User: The target is a stress-response A/B barrel domain-containing protein from Mycosphaerellales.

Target sequence: MPIQRSTCFKLKSPEDAQNMIDAYKTVEQTQQRVSVPLQRAETDSRTYTESEHSTQDGKPYILSVRAHRTLDDPRSQGYNFIANTTFANMEDVKYYDEHCEAHQKLKVFAKDKVAGPPLVLHVET

Starting nanobody, numbered sequentially along the chain: EVQLVESGGGLVQPGGSLRLSCAASGFTFSSFGAIHWVRRAPGKGEELVARIWVLTGVTYYADSVKGRFTISADISKNTAYLQMNSLRVEDTAVYYCARIELPPGFTPRLRYTVHWGQGTLVTVSS

The predicted pose of the binder on its target:
Amino acid sequence: MPIQRSTCFKLKSPEDAQNMIDAYKTVEQTQQRVSVPLQRAETDSRTYTESEHSTQDGKPYILSVRAHRTLDDPRSQGYNFIANTTFANMEDVKYYDEHCEAHQKLKVFAKDKVAGPPLVLHVET
Amino acid sequence: EVQLVESGGGLVQPGGSLRLSCAASGFTFSSFGAIHWVRRAPGKGEELVARIWVLTGVTYYADSVKGRFTISADISKNTAYLQMNSLRVEDTAVYYCARIELPPGFTPRLRYTVHWGQGTLVTVSS
Repeated sequence: MPIQRSTCFKLKSPEDAQNMIDAYKTVEQTQQRVSVPLQRAETDSRTYTESEHSTQDGKPYILSVRAHRTLDDPRSQGYNFIANTTFANMEDVKYYDEHCEAHQKLKVFAKDKVAGPPLVLHVET
Repeated sequence: EVQLVESGGGLVQPGGSLRLSCAASGFTFSSFGAIHWVRRAPGKGEELVARIWVLTGVTYYADSVKGRFTISADISKNTAYLQMNSLRVEDTAVYYCARIELPPGFTPRLRYTVHWGQGTLVTVSS
């Protein structure tokens, strides 16, 4: 059963909404699931092992990403931005939260733009 | 020159504790990235034990160590830690610290660089 996730933010400045929308578009464009997140090659003790993990081995796994500024409503309790992401299952939600590099980059980008933790809701559809 | 140096391994009895350290030099953990602990037991492949995304604090643990191991990072000391409690014989392995670094900013293509330490031996034996 697909899982729809709503992530609601309290943006510190409403003008940051477009930057957040663009960041979620980048998440949609760069998200991928890899089978083997980290491998160690045999190494000489005098050198660092450097590997470039390209997107060629990963596969997109997020079914849709939509992000919007909200309309004004006094019942919104300060939430002024919402991202809606759709996943095939809870395993993919767990990947998004624990392993997804695109999601981690989003969190770093958003850190100074949000006033506290997001509200995160999941529904089965 | 970028270096990761693990320390804190040794011999410990079952039920005991050890704290591993992974000190970085030649770069700072302030870059966007993650620190991993990977272990290789005799006769077995590599297992990702734990990871921490340094700037967000998001962690991952293998099911085999959940509730017993805690990963942490101290950005001001350029060091990551693995606190290992309730150690078992099957935790015996060489433990490697590995760092991934993601490129700064948002880009349309995701790639990363991985740096590995040389490992520290943990032996759990009575």

Every structure and binding outcome discussed here is a computational prediction rather than a measurement.

The first candidate is F32R with P108Y. Binder F32, in CDR1, rests against target K105 and V108, while P108, in CDR3, grazes target Q29 and T30. Would this variant lose grip?

Advisor: Yes, its predicted grip loosens, and it has no reliable placement on the target. Arginine might be repelled by target K105, but either substitution could be responsible.

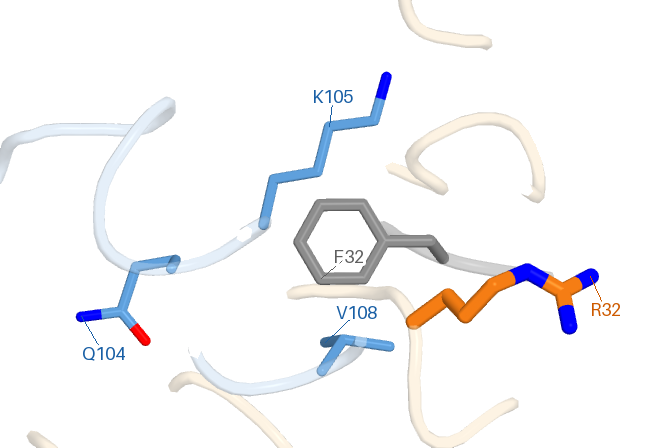
F32R near target Q104, K105 and V108, with the old side chain gray, the new one orange and target residues blue. Throughout, dashed lines are the polar contacts of just the one model drawn; the text counts only contacts that most of the models share.

User: In CDR2, T56 hydrogen-bonds to target Q104 and touches K107. In CDR3, Y112 pairs backbones with target H53 and lies against it and E101. Is binding gained or reduced with T56R plus Y112L?

Advisor: Reduced, in the prediction, with no dependable bound arrangement. Arginine near target K107, the loss of the tyrosine ring, or both may be the cause.

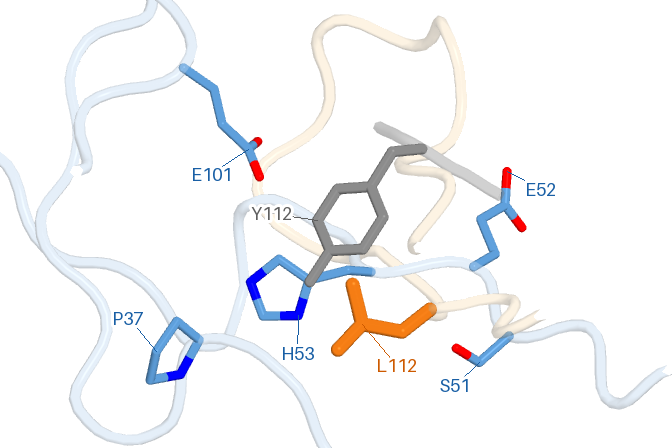
Y112L overlaid on the earlier pose, near target H53 and E101.

User: Claim: Y112N alone, replacing that ring beside target H53, improves on the best design so far. Agree or disagree?

Advisor: Disagree; it is predicted to bind worse, and its placement is uncertain. Asparagine can make the same backbone bond, so the large ring itself probably matters.

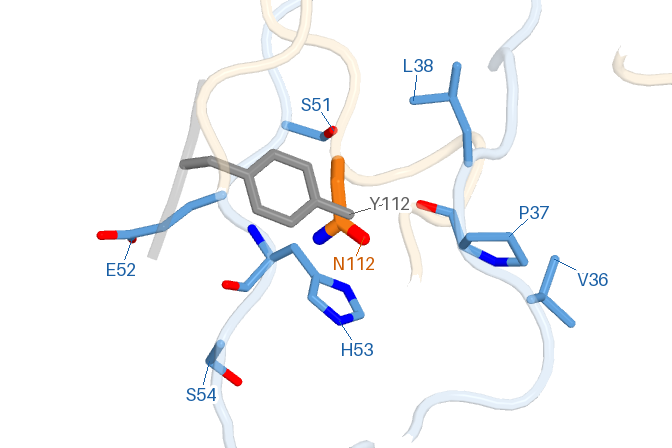
Y112N overlaid on the earlier pose, near target V36, E52 and H53.

User: I'm deciding whether to order V114T. This CDR3 valine touches target L38. Does the variant bind better or worse?

Advisor: Worse; predicted binding drops and no clear pose emerges. Threonine has nearly the shape of valine, so its hydroxyl may be unwelcome beside a leucine.

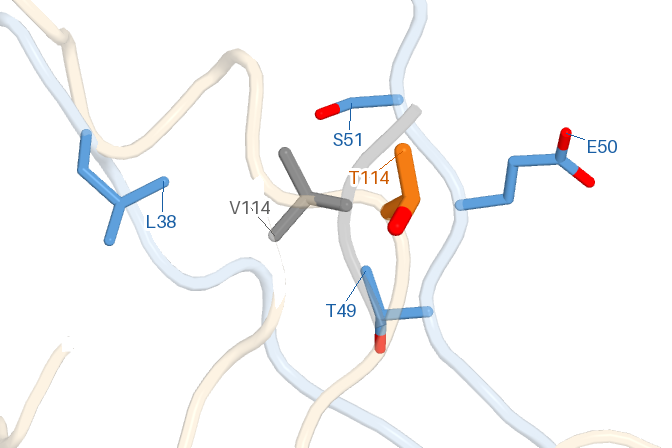
V114T overlaid on the earlier pose, near target L38 and S51.

User: R51, in CDR2, hydrogen-bonds to target H99 and the E98 backbone. R109, in CDR3, brushes target T30 and T55. Would R51T with R109T lose grip?

Advisor: Yes, the modelled grip loosens, leaving the contacts uncertain. Threonine is probably too short to make the bonds of binder R51, though R109T may contribute.

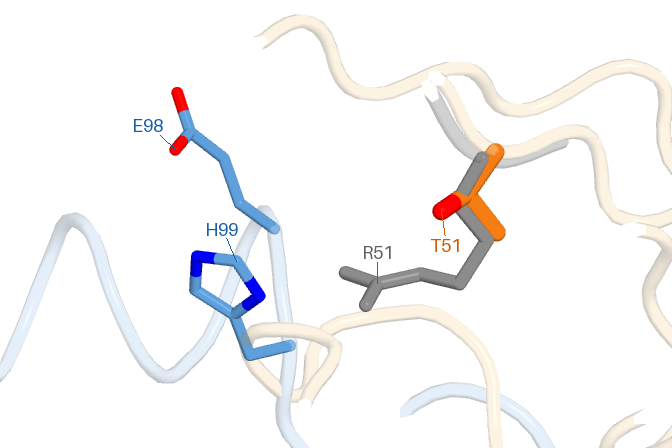
R51T overlaid on the earlier pose, near target E98 and H99.

User: Is binding gained or reduced with R109Q and V114R, changing the light touch on target T30 and T55 and the contact with L38?

Advisor: Predicted binding is reduced, with no trustworthy pose. Together with V114T, this suggests that binder position 114 prefers a nonpolar residue, although R109Q is not tested alone.

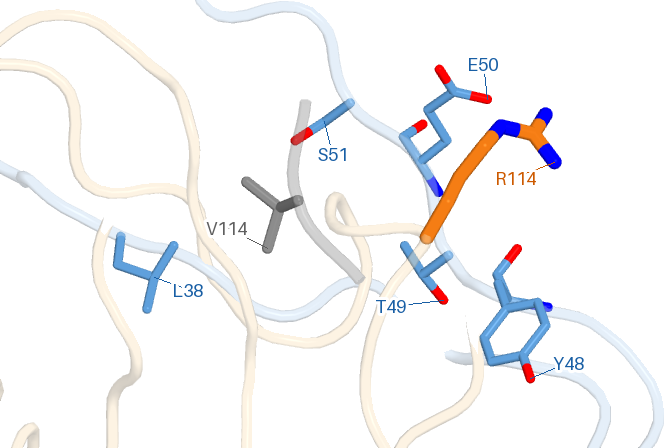
V114R overlaid on the earlier pose, near target L38 and E50.

User: L110, in CDR3, only skims target T30, H53 to T55, E101 and A102. Claim: L110R makes a better binder. Agree or disagree?

Advisor: Agree, it is predicted to bind better, and L110R carries forward. The arginine meets target Q32, and binder W53 gains a hydrogen bond to the target E98 backbone. Binder E46 shifts its packing from target R40 to Q39, and binder V114 leaves target L38. A long, charged side chain probably suits these polar surroundings better than leucine.

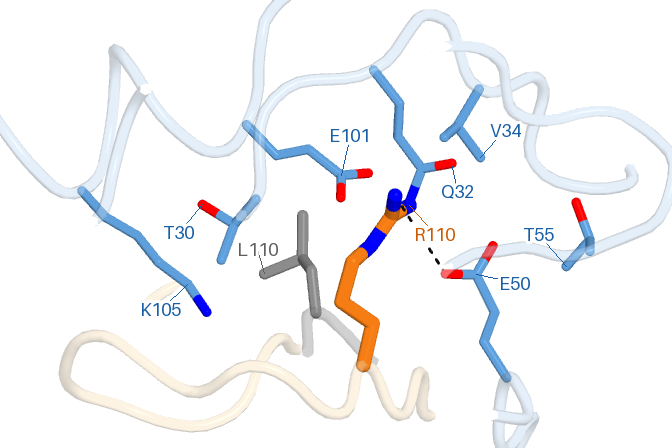
L110R among target T30, Q32, T55 and E101.

User: Besides that bond, W53 in CDR2 contacts target E101 and Q104. Binder F32 covers target Q104, K105 and V108. Would F32Y with W53Q lose grip?

Advisor: Yes, the predicted grip loosens greatly, and neither residue can be placed reliably. Losing the broad tryptophan ring against the target helix is a plausible cause, but the added tyrosine hydroxyl could also interfere.

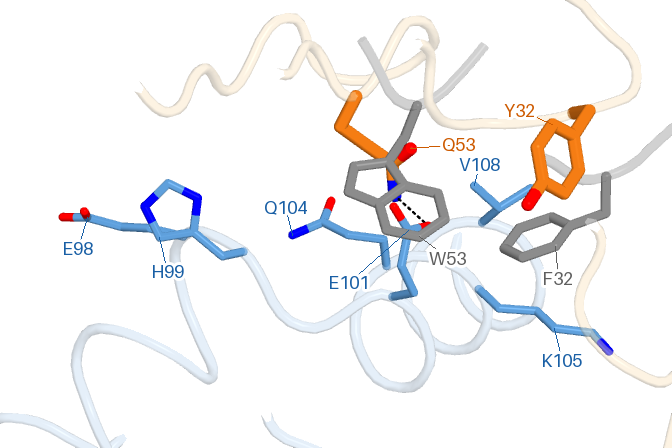
W53Q and F32Y near target E98, E101, Q104 and V108.

User: L102, in CDR3, sits against target E101 and K105. Is binding gained or reduced with L102F?

Advisor: Gained, by prediction, so L102F joins L110R. The phenylalanine contacts target E101, as binder F32 now does, although binder R51 loses its bond to target E98. The larger ring may fit more snugly against the helix.

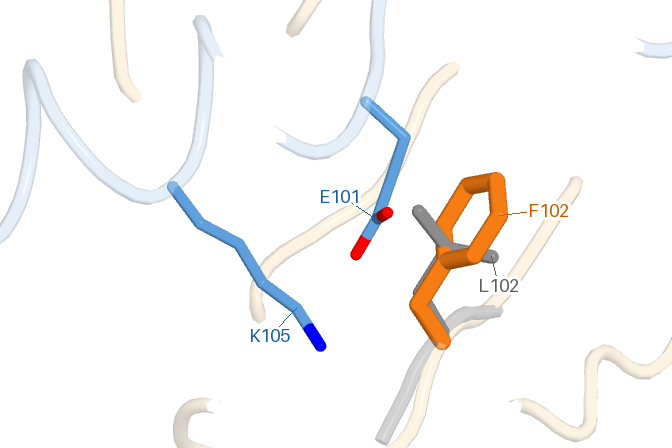
L102F beside target E101 and K105.

User: I'm considering ordering F106M with T113I, both in CDR3. F106 leans on target T26 and K105, and binder T113 hydrogen-bonds to target T47. Better or worse than the best design so far?

Advisor: Better; predicted binding improves, and both substitutions are kept. Methionine retains target T26 and K105, while isoleucine meets target E50. The pose shifts, bringing binder H36 and I100 onto target L38 and restoring the bond from binder R51 to target E98, while binder T56 leaves target K107. This reseating may explain the gain, which cannot be assigned to either substitution alone.

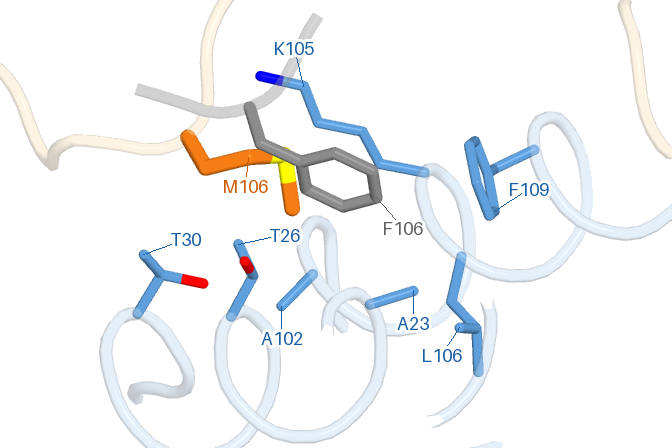
F106M near target A23, T26, K105 and F109.

User: Binder W53 now bonds to target E98 and touches H99, E101 and Q104. Its CDR2 neighbour L55 touches target V108. Claim: W53N with L55W binds better. Agree or disagree?

Advisor: Disagree; predicted binding is far worse, without a convincing pose. Both candidates that remove binder W53 fare very poorly, suggesting that its ring matters, though each carries a second substitution.

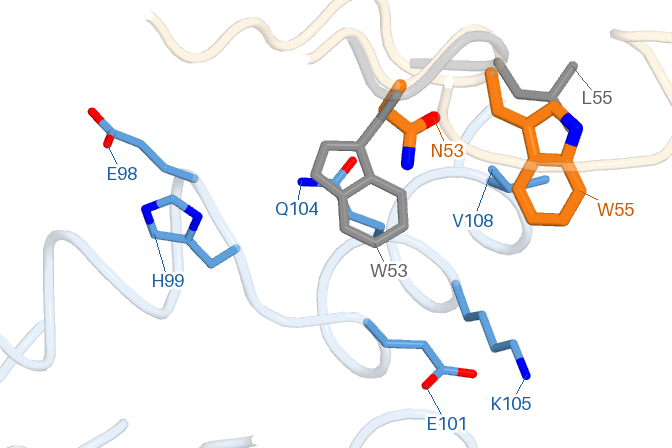
W53N and L55W overlaid on the earlier pose, near target E98, E101 and V108.

User: Suppose I order V58L, changing a CDR2 valine that rests on target Q104. Does it bind better or worse?

Advisor: Far worse; computed binding drops sharply. Leucine contacts target E98 instead, and binder M106, P108 and R109 lose their respective contacts with target K105, T30 and T55. The longer side chain may disturb how CDR3 sits.

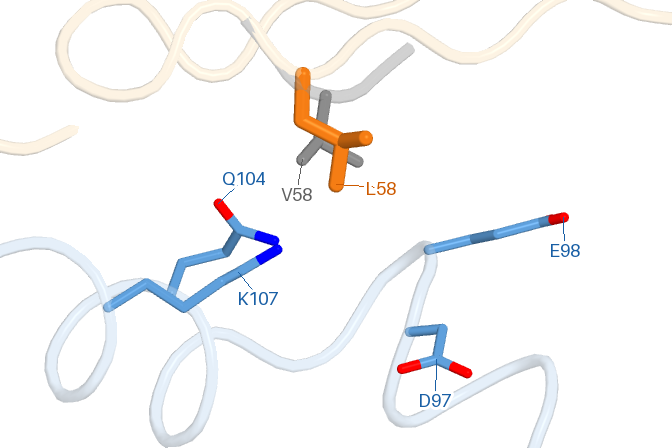
V58L near target E98 and Q104.

User: Binder F32 now spans target E101, Q104, K105 and V108. Would F32L lose grip?

Advisor: Yes, its grip is expected to loosen. Leucine only grazes target V108, so being hydrophobic seems insufficient without the ring's reach.

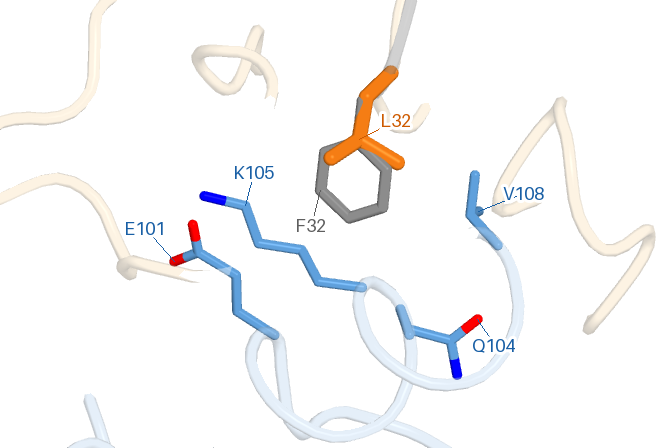
F32L beside target E101, Q104, K105 and V108.

User: R111, in CDR3, forms a salt bridge with target E52. Is binding gained or reduced with R111D?

Advisor: Greatly reduced, in the prediction. Aspartate finds no lasting contact, the pose shifts, and binder F32 loses target E101, Q104 and K105. Reversing the charge probably turns attraction to target E52 into repulsion.

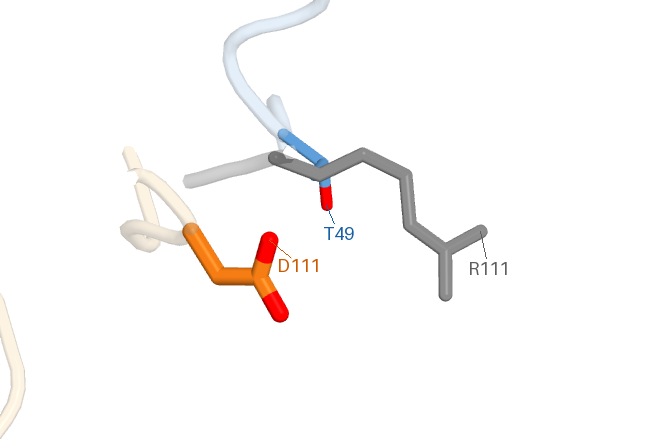
R111D near target T49, with the earlier binder overlaid on the new pose.

User: Binder R110 now hydrogen-bonds through its backbone to target T55. Claim: R110S beats the best design so far. Agree or disagree?

Advisor: Disagree; it is modelled to bind worse. Serine merely brushes target Q32, Q56 and D57, and binder positions 109 and 110 lose their bonds to target T55. Arginine's length or charge may supply something that polarity alone does not.

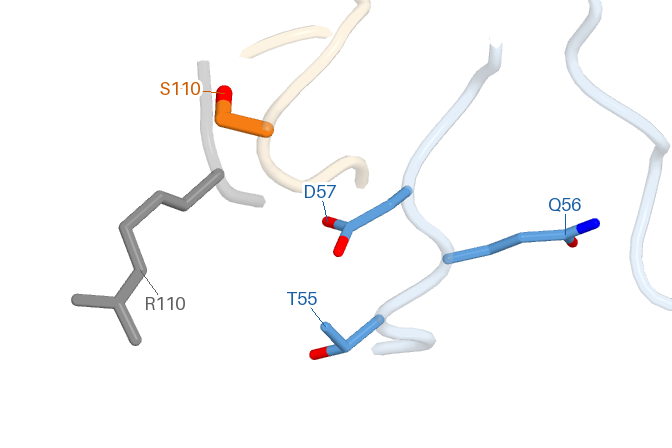
R110S near target T55, Q56 and D57.

User: I'm weighing an order for Y112H. The tyrosine now lies against target V36 and T55 and pairs backbones with H53. Better or worse?

Advisor: Far worse; predicted binding falls steeply. Histidine hydrogen-bonds to target E101, but the backbone pairing and the packing disappear. As the leucine and asparagine candidates also suggest, tyrosine's bulk may hold this stretch in place.

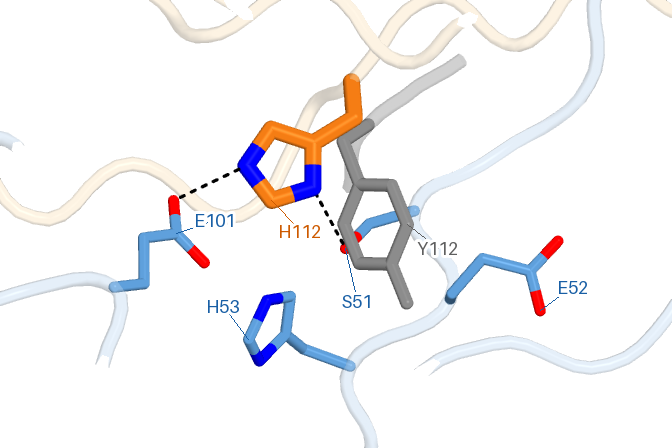
Y112H near target H53 and E101, with the earlier binder overlaid on the new pose.

User: Binder T56 still hydrogen-bonds to target Q104. If T56E were made, would it lose grip?

Advisor: Yes, the predicted grip loosens greatly. Glutamate touches target K107 without forming a salt bridge, and the bond to Q104 is gone. Binder V38 and W53 also lose target L38 and H99, respectively. A short hydroxyl side chain probably fits here better than a long, charged one.

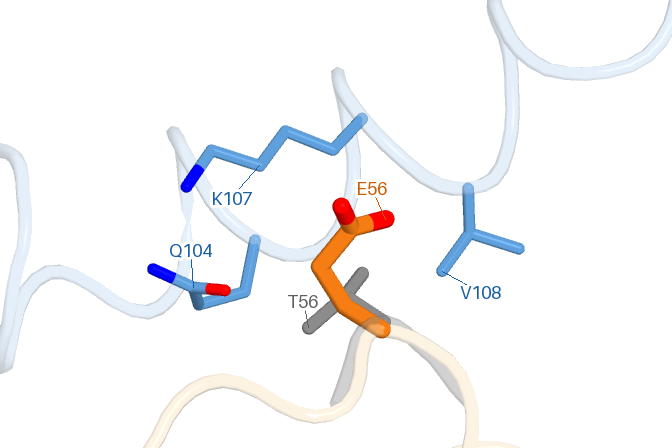
T56E near target Q104, K107 and V108.

User: Binder R110 bonds to target T55, and binder I113 touches target E50. Is binding gained or reduced with R110S plus I113T?

Advisor: Reduced, according to the prediction. Yet serine keeps the backbone bonds to target T55 this time, and threonine still touches target E50, so these contacts do not explain the drop. Since R110S also fares worse alone, the part played by I113T is unclear.

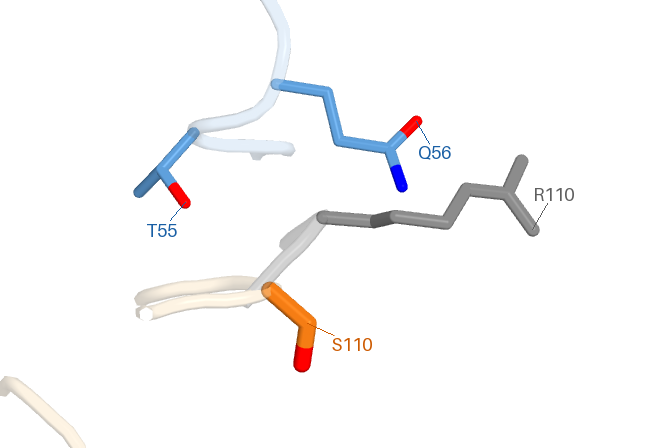
R110S beside target T55 and Q56.

User: Which design is best overall?

Advisor: The one carrying L102F, F106M, L110R and T113I. It is predicted to bind far better than the start, with moderate confidence in its interface.

Its sequence: EVQLVESGGGLVQPGGSLRLSCAASGFTFSSFGAIHWVRRAPGKGEELVARIWVLTGVTYYADSVKGRFTISADISKNTAYLQMNSLRVEDTAVYYCARIEFPPGMTPRRRYIVHWGQGTLVTVSS

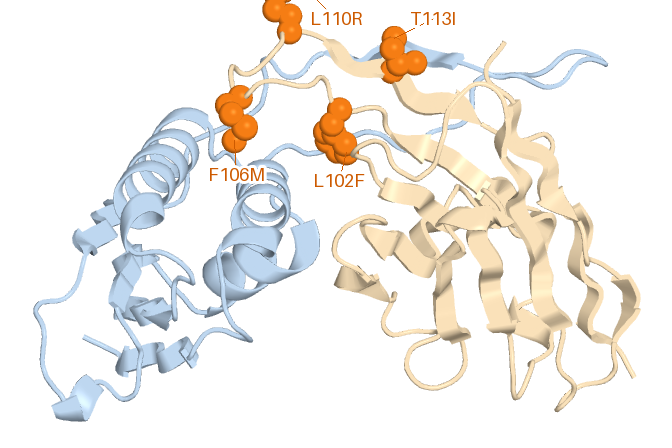
The final complex, with the target pale blue, the binder pale orange and the substituted side chains as orange spheres.

User: What does this target want from a binder?

Advisor: Along the target helix from E98 to V108, the predictions favor aromatic rings at binder F32, F102 and probably W53. Beside them they favor compact T56 and V58, with the threonine, and probably R51, providing useful hydrogen bonds.

Along target E50 to T55, they favor a CDR3 that pairs backbone to backbone, with arginine at 110, a full tyrosine ring at 112 and a positive R111 facing target E52. Target L38 appears to prefer nonpolar company such as binder V114. Binder M106 and I113 are supported only as a pair.

The predictions argue against shrinking the rings at binder positions 32, 53 and 112, putting acids at 56 or 111, lengthening 58, shortening 110 or making 114 polar.